A minibinder for a CG0192 family protein

The starting design is an 80-residue helical minibinder that sits against a CG0192 family protein from Corynebacterium durum, touching it through helices 1, 2 and 4 and a C-terminal tail. All structures and outcomes here are computed predictions, untested by experiment.

Target: MSVAEIHSTATLTPSKDEMCAQFSDIAQRLGSYRAVDPAGEVGIEVIVGESNDGRLVQLPVTYRASSDALPGEIMTIHHSVLGSRSVSYATSDTVAITEFIRLIMTGEKCADYSAGGPLFVVVGSGNSPNSTVTSPDITTYDSIHASGTIRIDGERREFSLSFPPINDTVTVNDSTLALVATQSDSSFPVAYLTLS

Starting binder: SLDLAEVNPADVRLHLVFALPSKDAQDAAYARFKSLKASGAGNEEIRRALAAPMGDRFPSFIEGLRERQEARRRGLLDNI

Backbone model:
């Protein structure tokens, strides 16, 4: 059971809306879903919103202490409780990539929030609850895609992970590796994993 | 209690993903919603327009919007 710590009275400078405007097509931020870094050091968040043309789009990001900034840092923010935070695309962050792929392979649920809640409940589609995922190597990324290699159950595999617009009609079947959002009795994939 | 003429349109866009089975149905309902809002339609007319394609899912669609409106009012959607 993973719980993301949410500081409901905190402020960010620049704001999440400003971040979204600069680094995504999000025009109206709707909320997020999160994974939890098992080391407790990296914040992992996928921000979801509506674009100006009416699509539901995503901005996967990580938050790190400024001393731990990645080469791909896209901005710095001041968090009124946590202080200075380095922001990178989650697709550039090996901690986030590892945890998202692990959630997909194991079929585990993404984080609950300590305050409020995620935009929707997100669950991995996989059926291997004991899978181990280690040693990521990201070779190519942009704001919503990552490719590289990663070790799954001792075997090094090529991966492609993407966070496409949610309003796509792609269906999930028994062989699809994805993060799947659920609400009521409906579901949609939100992230897709290809292994080869 | 929920007035569809006053809701945040982005919340409507979101909940259409869960209320309707296809992208085409979702897009059509959102276009209809926006057109009715632009013409000044009231809550009852908008409700009828969205309820027809949603059928049994309309109550959960309304409840989802109500929950988001309350969360926005309480500032529960804007944190890290």
């Amino acid at each position: 059971m993973s719980v993301a710590e949410i500081h409901s009275t905190a402020t960010l400078t620049p704001s999440k809306d400003e971040m979204c405007a600069q680094f995504s097509d999000i025009a109206q931020r709707l909320g997020s879903y999160r994974a939890v870094d098992p080391a407790g050091e990296v914040g992992i968040e996928v921000i979801v919103g509506e674009s100006n043309d009416g699509r539901l789009v995503q901005l996967p990001v990580t938050y790190r202490a400024s001393s731990d900034a990645l080469p791909g840092e896209i901005m710095t923010i001041h968090h009124s409780v946590l202080g200075s935070r380095s922001v990178s695309y989650a697709t550039s962050d090996t901690v986030a990539i590892t945890e998202f792929i692990r959630l997909i392979m194991t079929g585990e649920k993404c984080a609950d929030y300590s305050a409020g809640g995620p935009l929707f409940v997100v669950v991995g589609s996989g059926n291997s609850p004991n899978s181990t995922v280690t040693s990521p190597d990201i070779t190519t990324y942009d704001s919503i895609h990552a490719s590289g290699t990663i070790r799954i159950d001792g075997e090094r595999r090529e991966f492609s992970l993407s966070f496409p617009p949610i309003n796509d009609t792609v269906t999930v079947n028994d062989s699809t590796l994805a993060l799947v959002a659920t609400q009521s009795d409906s579901s949609f994939p939100v992230a897709y994993l290809t292994l080869s | 209690s929920l007035d569809l003429a006053e809701v945040n349109p982005a919340d409507v866009r979101l909940h259409l993903v869960f209320a309707l089975p296809s992208k085409d149905a979702q897009d059509a309902a959102y276009a209809r919603f926006k057109s009715l809002k632009a013409s000044g339609a009231g809550n009852e007319e908008i409700r009828r327009a969205l309820a027809a394609p949603m059928g049994d899912r309309f109550p959960s669609f309304i409840e989802g919007l109500r929950e988001r409106q309350e969360a926005r009012r309480r500032g529960l959607l804007d944190n890290i």

Along binder helix 1, Ala10 rests on target Gln28 and Leu30, Arg13 on Glu50 and Leu56, Leu14 on Leu30 and Leu119, Val17 on Phe188, and Phe18 on Phe120 and Gln183. Binder Tyr30, Arg57 and Arg68 add hydrogen bonds, while the tail reaches target Ile6, His7, Leu12 and His79. Every change is made in the binder, starting from the best design so far, called the reference.

Mutant 1. Binder His15, in helix 1, only grazes target Gln183. Statement: p.His15Gln would impair predicted recognition of the target. True? Prediction: not true; recognition would improve, and this mutant becomes the reference. Gln15 touches Gln183 just as lightly, so the contacts do not explain the gain.

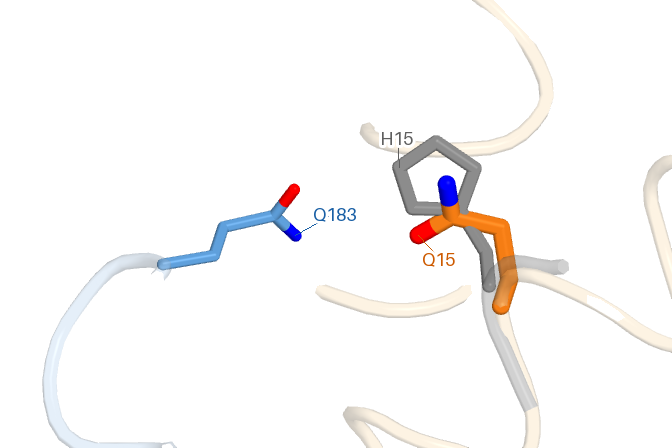
The p.His15Gln change beside target Gln183, with the old side chain in gray, the new one in orange and the target residue in blue. In every panel, a dashed line is a polar contact in that particular model; only those that persist from model to model count as bonds in the text.

Mutant 2. Binder Asn43, in helix 3, makes no lasting contact with the target. Is it correct to say that p.Asn43Ser outperforms the reference in modelled binding? Prediction: no; performance is on par, and Asn43 stays. Serine does not engage the target either, which probably explains the tie, although binder Phe18 picks up packing against target Ser186.

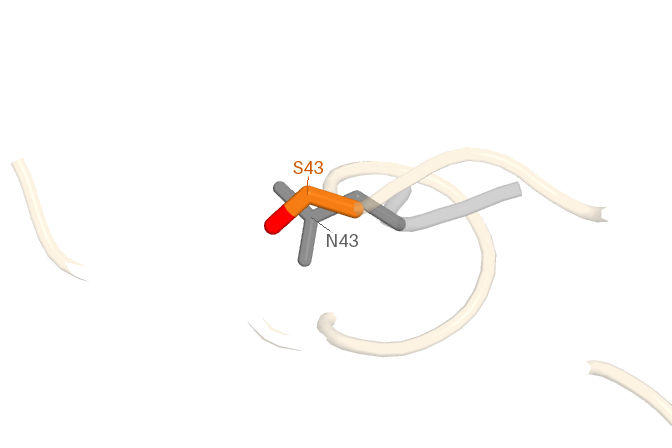
The p.Asn43Ser change, with no target residue near enough to draw.

Mutant 3. Binder Phe18, in helix 1, lies against target Phe120, Gln183 and Phe188, and its backbone hydrogen-bonds to Ser186. Does predicted binding survive p.Phe18Gln intact? Prediction: no, it weakens greatly, and Phe18 stays. The mutant cannot be placed reliably on the target. A polar amide is probably a poor substitute for a ring between two target phenylalanines.

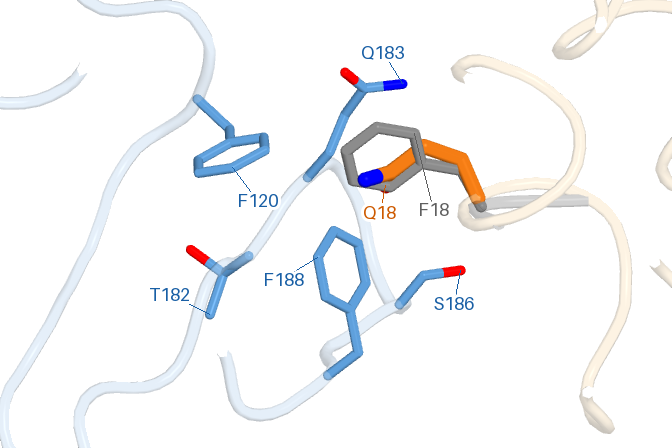
The p.Phe18Gln change, overlaid on the reference pose among target Phe120, Gln183, Ser186 and Phe188.

Mutant 4. The change p.Phe18Ile puts a branched hydrocarbon where the same ring meets target Phe120, Gln183 and Phe188. Would it impair modelled recognition? Prediction: yes, recognition would be impaired, and the reference stands. Ile18 keeps the Gln183 and Phe188 contacts and the backbone bond but loses Phe120, while binder Val17 gains target Leu56. Hydrophobicity alone seems insufficient without the ring's reach and shape.

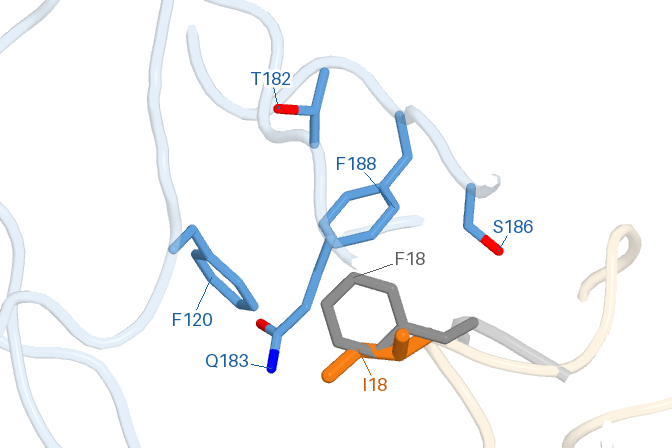
The p.Phe18Ile change among target Phe120, Gln183, Ser186 and Phe188.

Mutant 5. Binder Leu14, in helix 1, leans on target Leu119. Is p.Leu14Glu expected to outperform the reference in binding? Prediction: no; it underperforms by a wide margin and is dropped. No dependable bound arrangement emerges. The likely cost is burying a negative charge against a nonpolar patch.

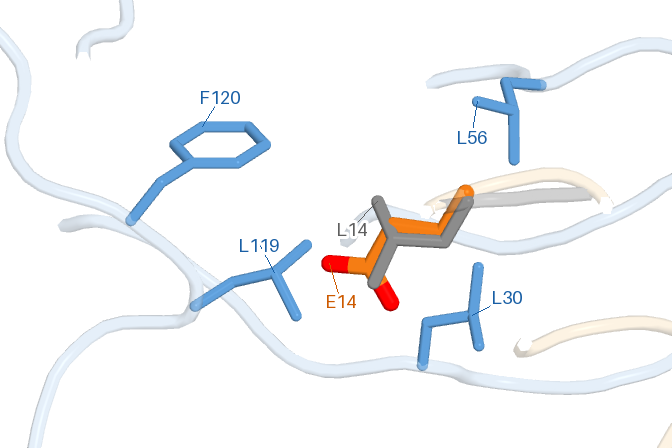
The p.Leu14Glu change, overlaid on the reference pose near target Leu30, Leu56, Leu119 and Phe120.

Mutant 6. Return to binder Phe18 and its target partners Phe120, Gln183 and Phe188. Does computed binding survive p.Phe18Leu intact? Prediction: no, it weakens sharply, and Phe18 is retained. The model finds no convincing placement for this mutant. With glutamine, isoleucine and leucine all falling short, the site appears to prefer a large, flat aromatic group. Why leucine fares worse than isoleucine is unclear.

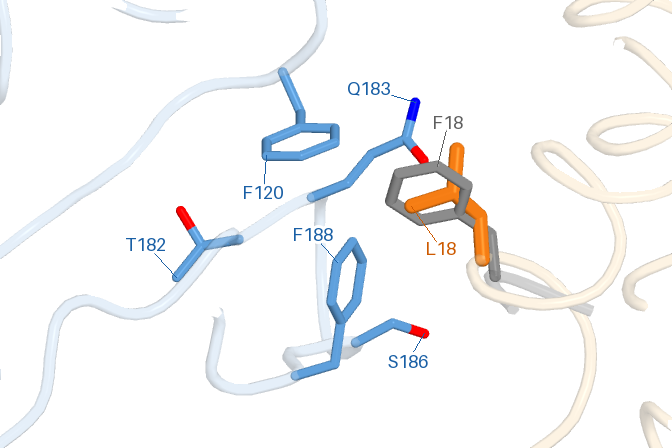
The p.Phe18Leu change among target Phe120, Gln183, Ser186 and Phe188.

Mutant 7. Binder Val17, in helix 1, sits against target Phe188. Statement: p.Val17His would impair predicted recognition. True? Prediction: true, and severely, so Val17 stays. How this mutant would sit is uncertain. Histidine is larger and more polar than valine, and may not fit a spot suited to a compact hydrophobic group.

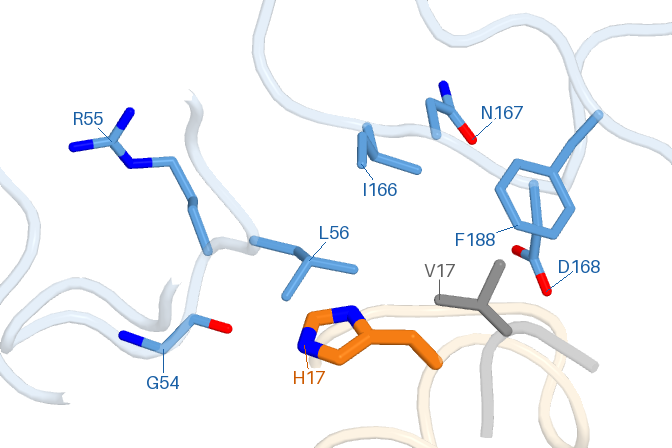
The p.Val17His change near target Leu56, Ile166, Asn167 and Phe188.

Mutant 8. Binder Tyr30, in helix 2, both rests against target Glu50 and hydrogen-bonds to it. Is it correct to say that p.Tyr30Lys outperforms the reference in modelled binding? Prediction: no; it underperforms and is set aside. Lys30 and binder Arg13 both form salt bridges with Glu50, but the binder shifts. Despite some new packing, Arg13 loses target Gly54 and Leu56, and binder Ala10 loses Gln28. The charge pairs apparently do not repay the disturbance to helix 1.

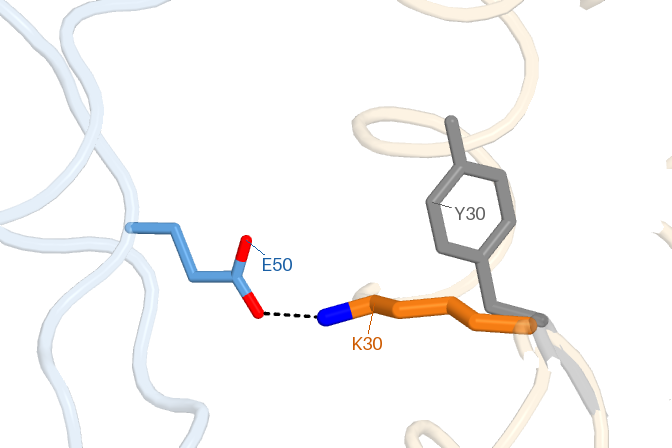
The p.Tyr30Lys change beside target Glu50, with the earlier binder overlaid on the mutant's pose.

Mutant 9. Binder Lys23, in helix 2, contacts target Asn167 and Asp168, while binder Leu77, in helix 4, makes a backbone hydrogen bond to target Arg29. Does predicted binding survive p.Lys23Ser/p.Leu77Ile intact? Prediction: yes, and it improves, so both changes enter the reference. Ser23 only brushes target Asn167 and Thr169, and Ile77 skims Arg29, Leu30 and Gly31. Binder Val17 gains packing on target Leu56, and Phe18 on Ser186. Helix 1 may be better seated, but neither change can be credited alone.

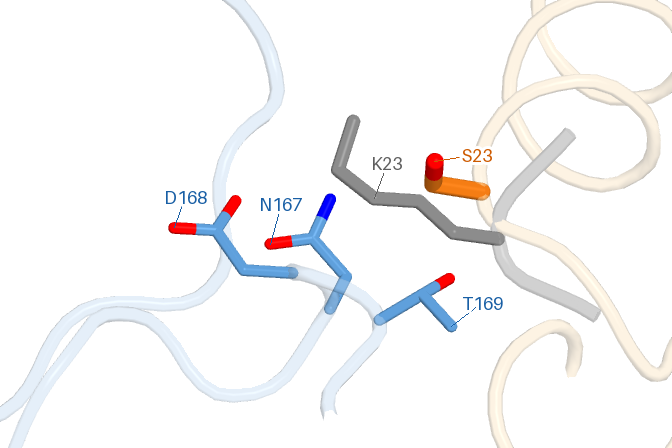
The p.Lys23Ser change near target Asn167, Asp168 and Thr169.

Mutant 10. Binder Arg68, in helix 4, lies along target Leu30 and hydrogen-bonds to its backbone. Statement: p.Arg68Lys would impair modelled recognition. True? Prediction: true, recognition would suffer, and Arg68 stays. Lys68 bonds instead to target Gln183 and the Leu119 backbone, and binder Arg72 takes over at Leu30. The tail loses its contacts with target Lys16 and His79, and Val17 loses Leu56. Arginine's length and bonding geometry seem to matter beyond its charge.

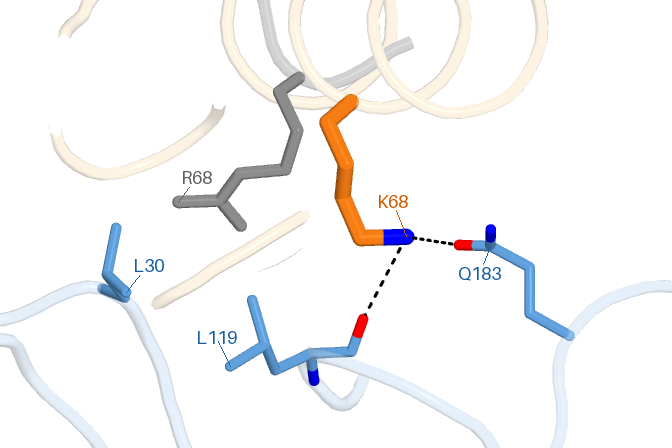
The p.Arg68Lys change with target Leu30, Leu119 and Gln183.

Mutant 11. Binder Arg13, in helix 1, stretches over target Glu50 and Leu56 and hydrogen-bonds to the Gly54 backbone. Is p.Arg13Gln expected to outperform the reference in binding? Prediction: no; it falls far behind and is dropped. Gln13 keeps all those contacts, so they do not explain so large a loss. Removing a positive charge beside Glu50 may contribute, as may packing lost by binder Ala10, Val17 and Tyr30.

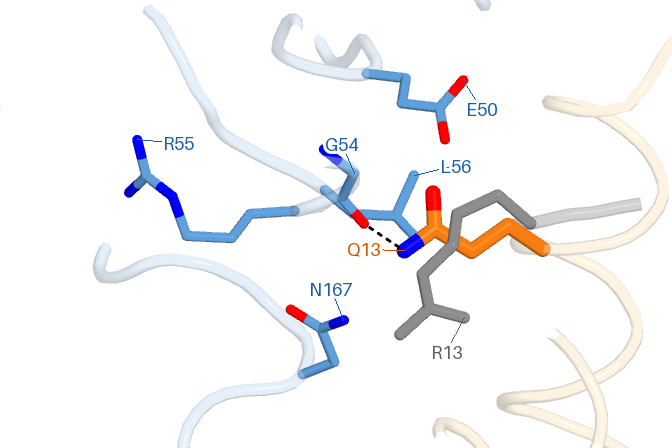
The p.Arg13Gln change near target Glu50, Gly54 and Leu56.

Mutant 12. Binder Ala71, in helix 4, has no stable contact with the target. Does computed binding survive p.Ala71Arg intact? Prediction: yes, and it improves, making this the new reference. Arg71 hydrogen-bonds to the backbone of target Pro118. The long side chain probably helps by spanning a gap to this loop that alanine cannot cross.

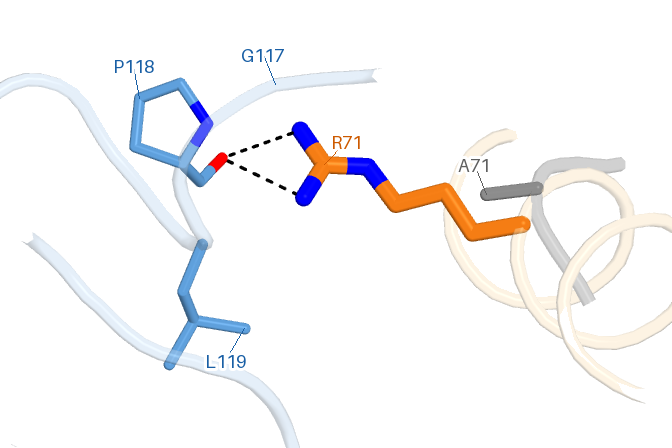
The p.Ala71Arg change beside target Gly117, Pro118 and Leu119.

Mutant 13. Binder Arg57, in helix 4, hydrogen-bonds to target Ser186. Statement: p.Arg57Asn would impair predicted recognition. True? Prediction: true, recognition would be impaired, and Arg57 stays. Asn57 makes no lasting contact with the target. It can form hydrogen bonds, but is presumably too short to reach this partner.

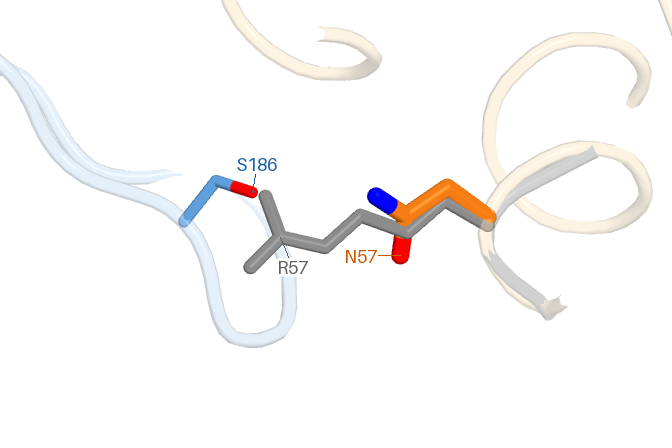
The p.Arg57Asn change with target Ser186.

Mutant 14. Binder Ala10, in helix 1, nestles against target Gln28 and Leu30. Is it correct to say that p.Ala10Ile outperforms the reference in modelled binding? Prediction: no; it underperforms heavily, and Ala10 stays. Ile10 keeps both partners and adds target Glu50, and other contacts appear too, but binder Arg13 loses its packing on Glu50 and Val17 loses Leu56. The extra bulk likely crowds a close-fitting part of the interface.

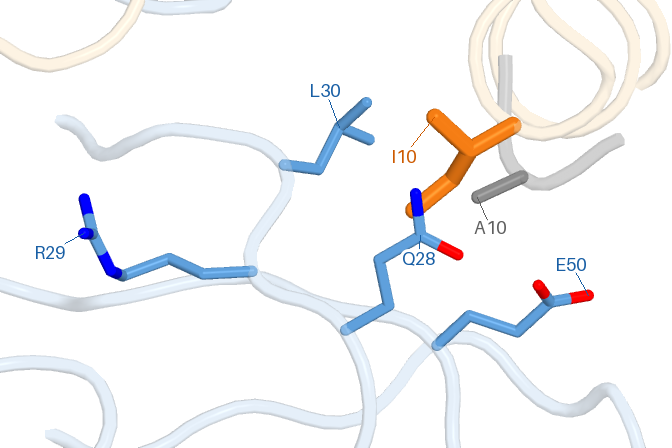
The p.Ala10Ile change among target Gln28, Arg29, Leu30 and Glu50.

Mutant 15. Binder Pro9, in helix 1, makes only glancing contact with target Glu50. Does predicted binding survive p.Pro9Ala intact? Prediction: yes, it is about the same, and the reference stands. Ala9 is equally marginal, and although binder Asp78 gains packing against target Arg29, the position appears to contribute little.

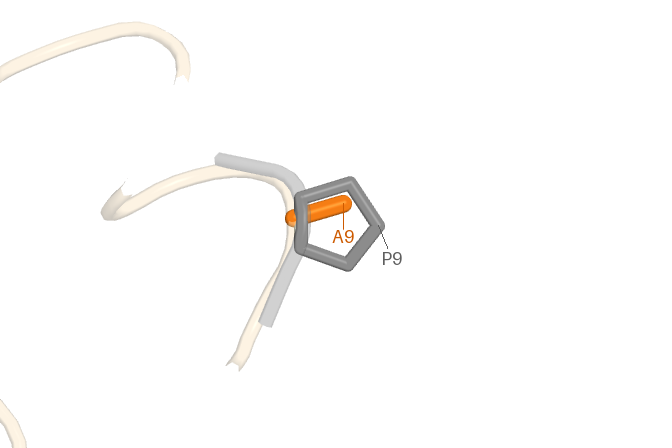
The p.Pro9Ala change, with no target residue near enough to draw.

The best design overall is mutant 12, which carries p.His15Gln/p.Lys23Ser/p.Ala71Arg/p.Leu77Ile. It is predicted to bind far better than the start, through a confidently modelled interface in which binder Gln15 now hydrogen-bonds to target Gln183.

Final binder: SLDLAEVNPADVRLQLVFALPSSDAQDAAYARFKSLKASGAGNEEIRRALAAPMGDRFPSFIEGLRERQERRRRGLIDNI

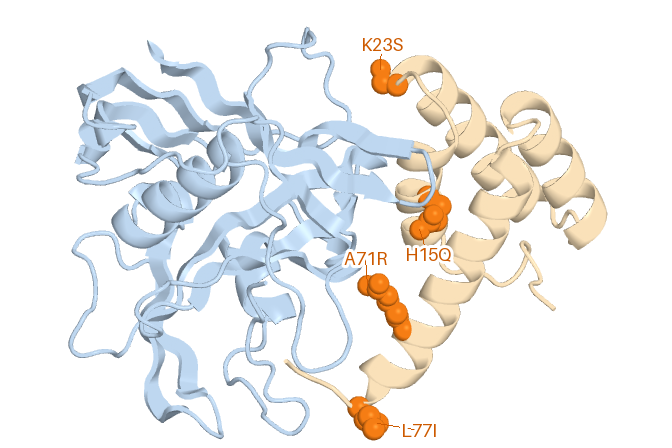
The final complex, with the target in pale blue, the binder in pale orange and the side chains that differ from the start as orange spheres.

For this target, the predictions favor an interface carried by binder helix 1. They call for a small residue at 10 against target Gln28 and Leu30, arginine at 13 beside Glu50, a nonpolar leucine at 14 on Leu119, a compact hydrophobic residue at 17 on Leu56 and Phe188, and an aromatic ring at 18 reaching Phe120 and Phe188.

Around that core, they favor hydrogen bonds: glutamine at 15 to target Gln183, tyrosine at 30 to Glu50, and long arginines at 57, 68 and 71 to Ser186 and the backbones of Leu30 and Pro118, respectively. Binder Ser23 and Ile77 are favored as a pair, while positions 9 and 43 tolerate the changes tried. The predictions argue against bulk at 10, polar or charged groups at 14, 17 and 18, aliphatic replacements for Phe18, shorter side chains in place of the interface arginines, and trading Tyr30 for a lysine salt bridge.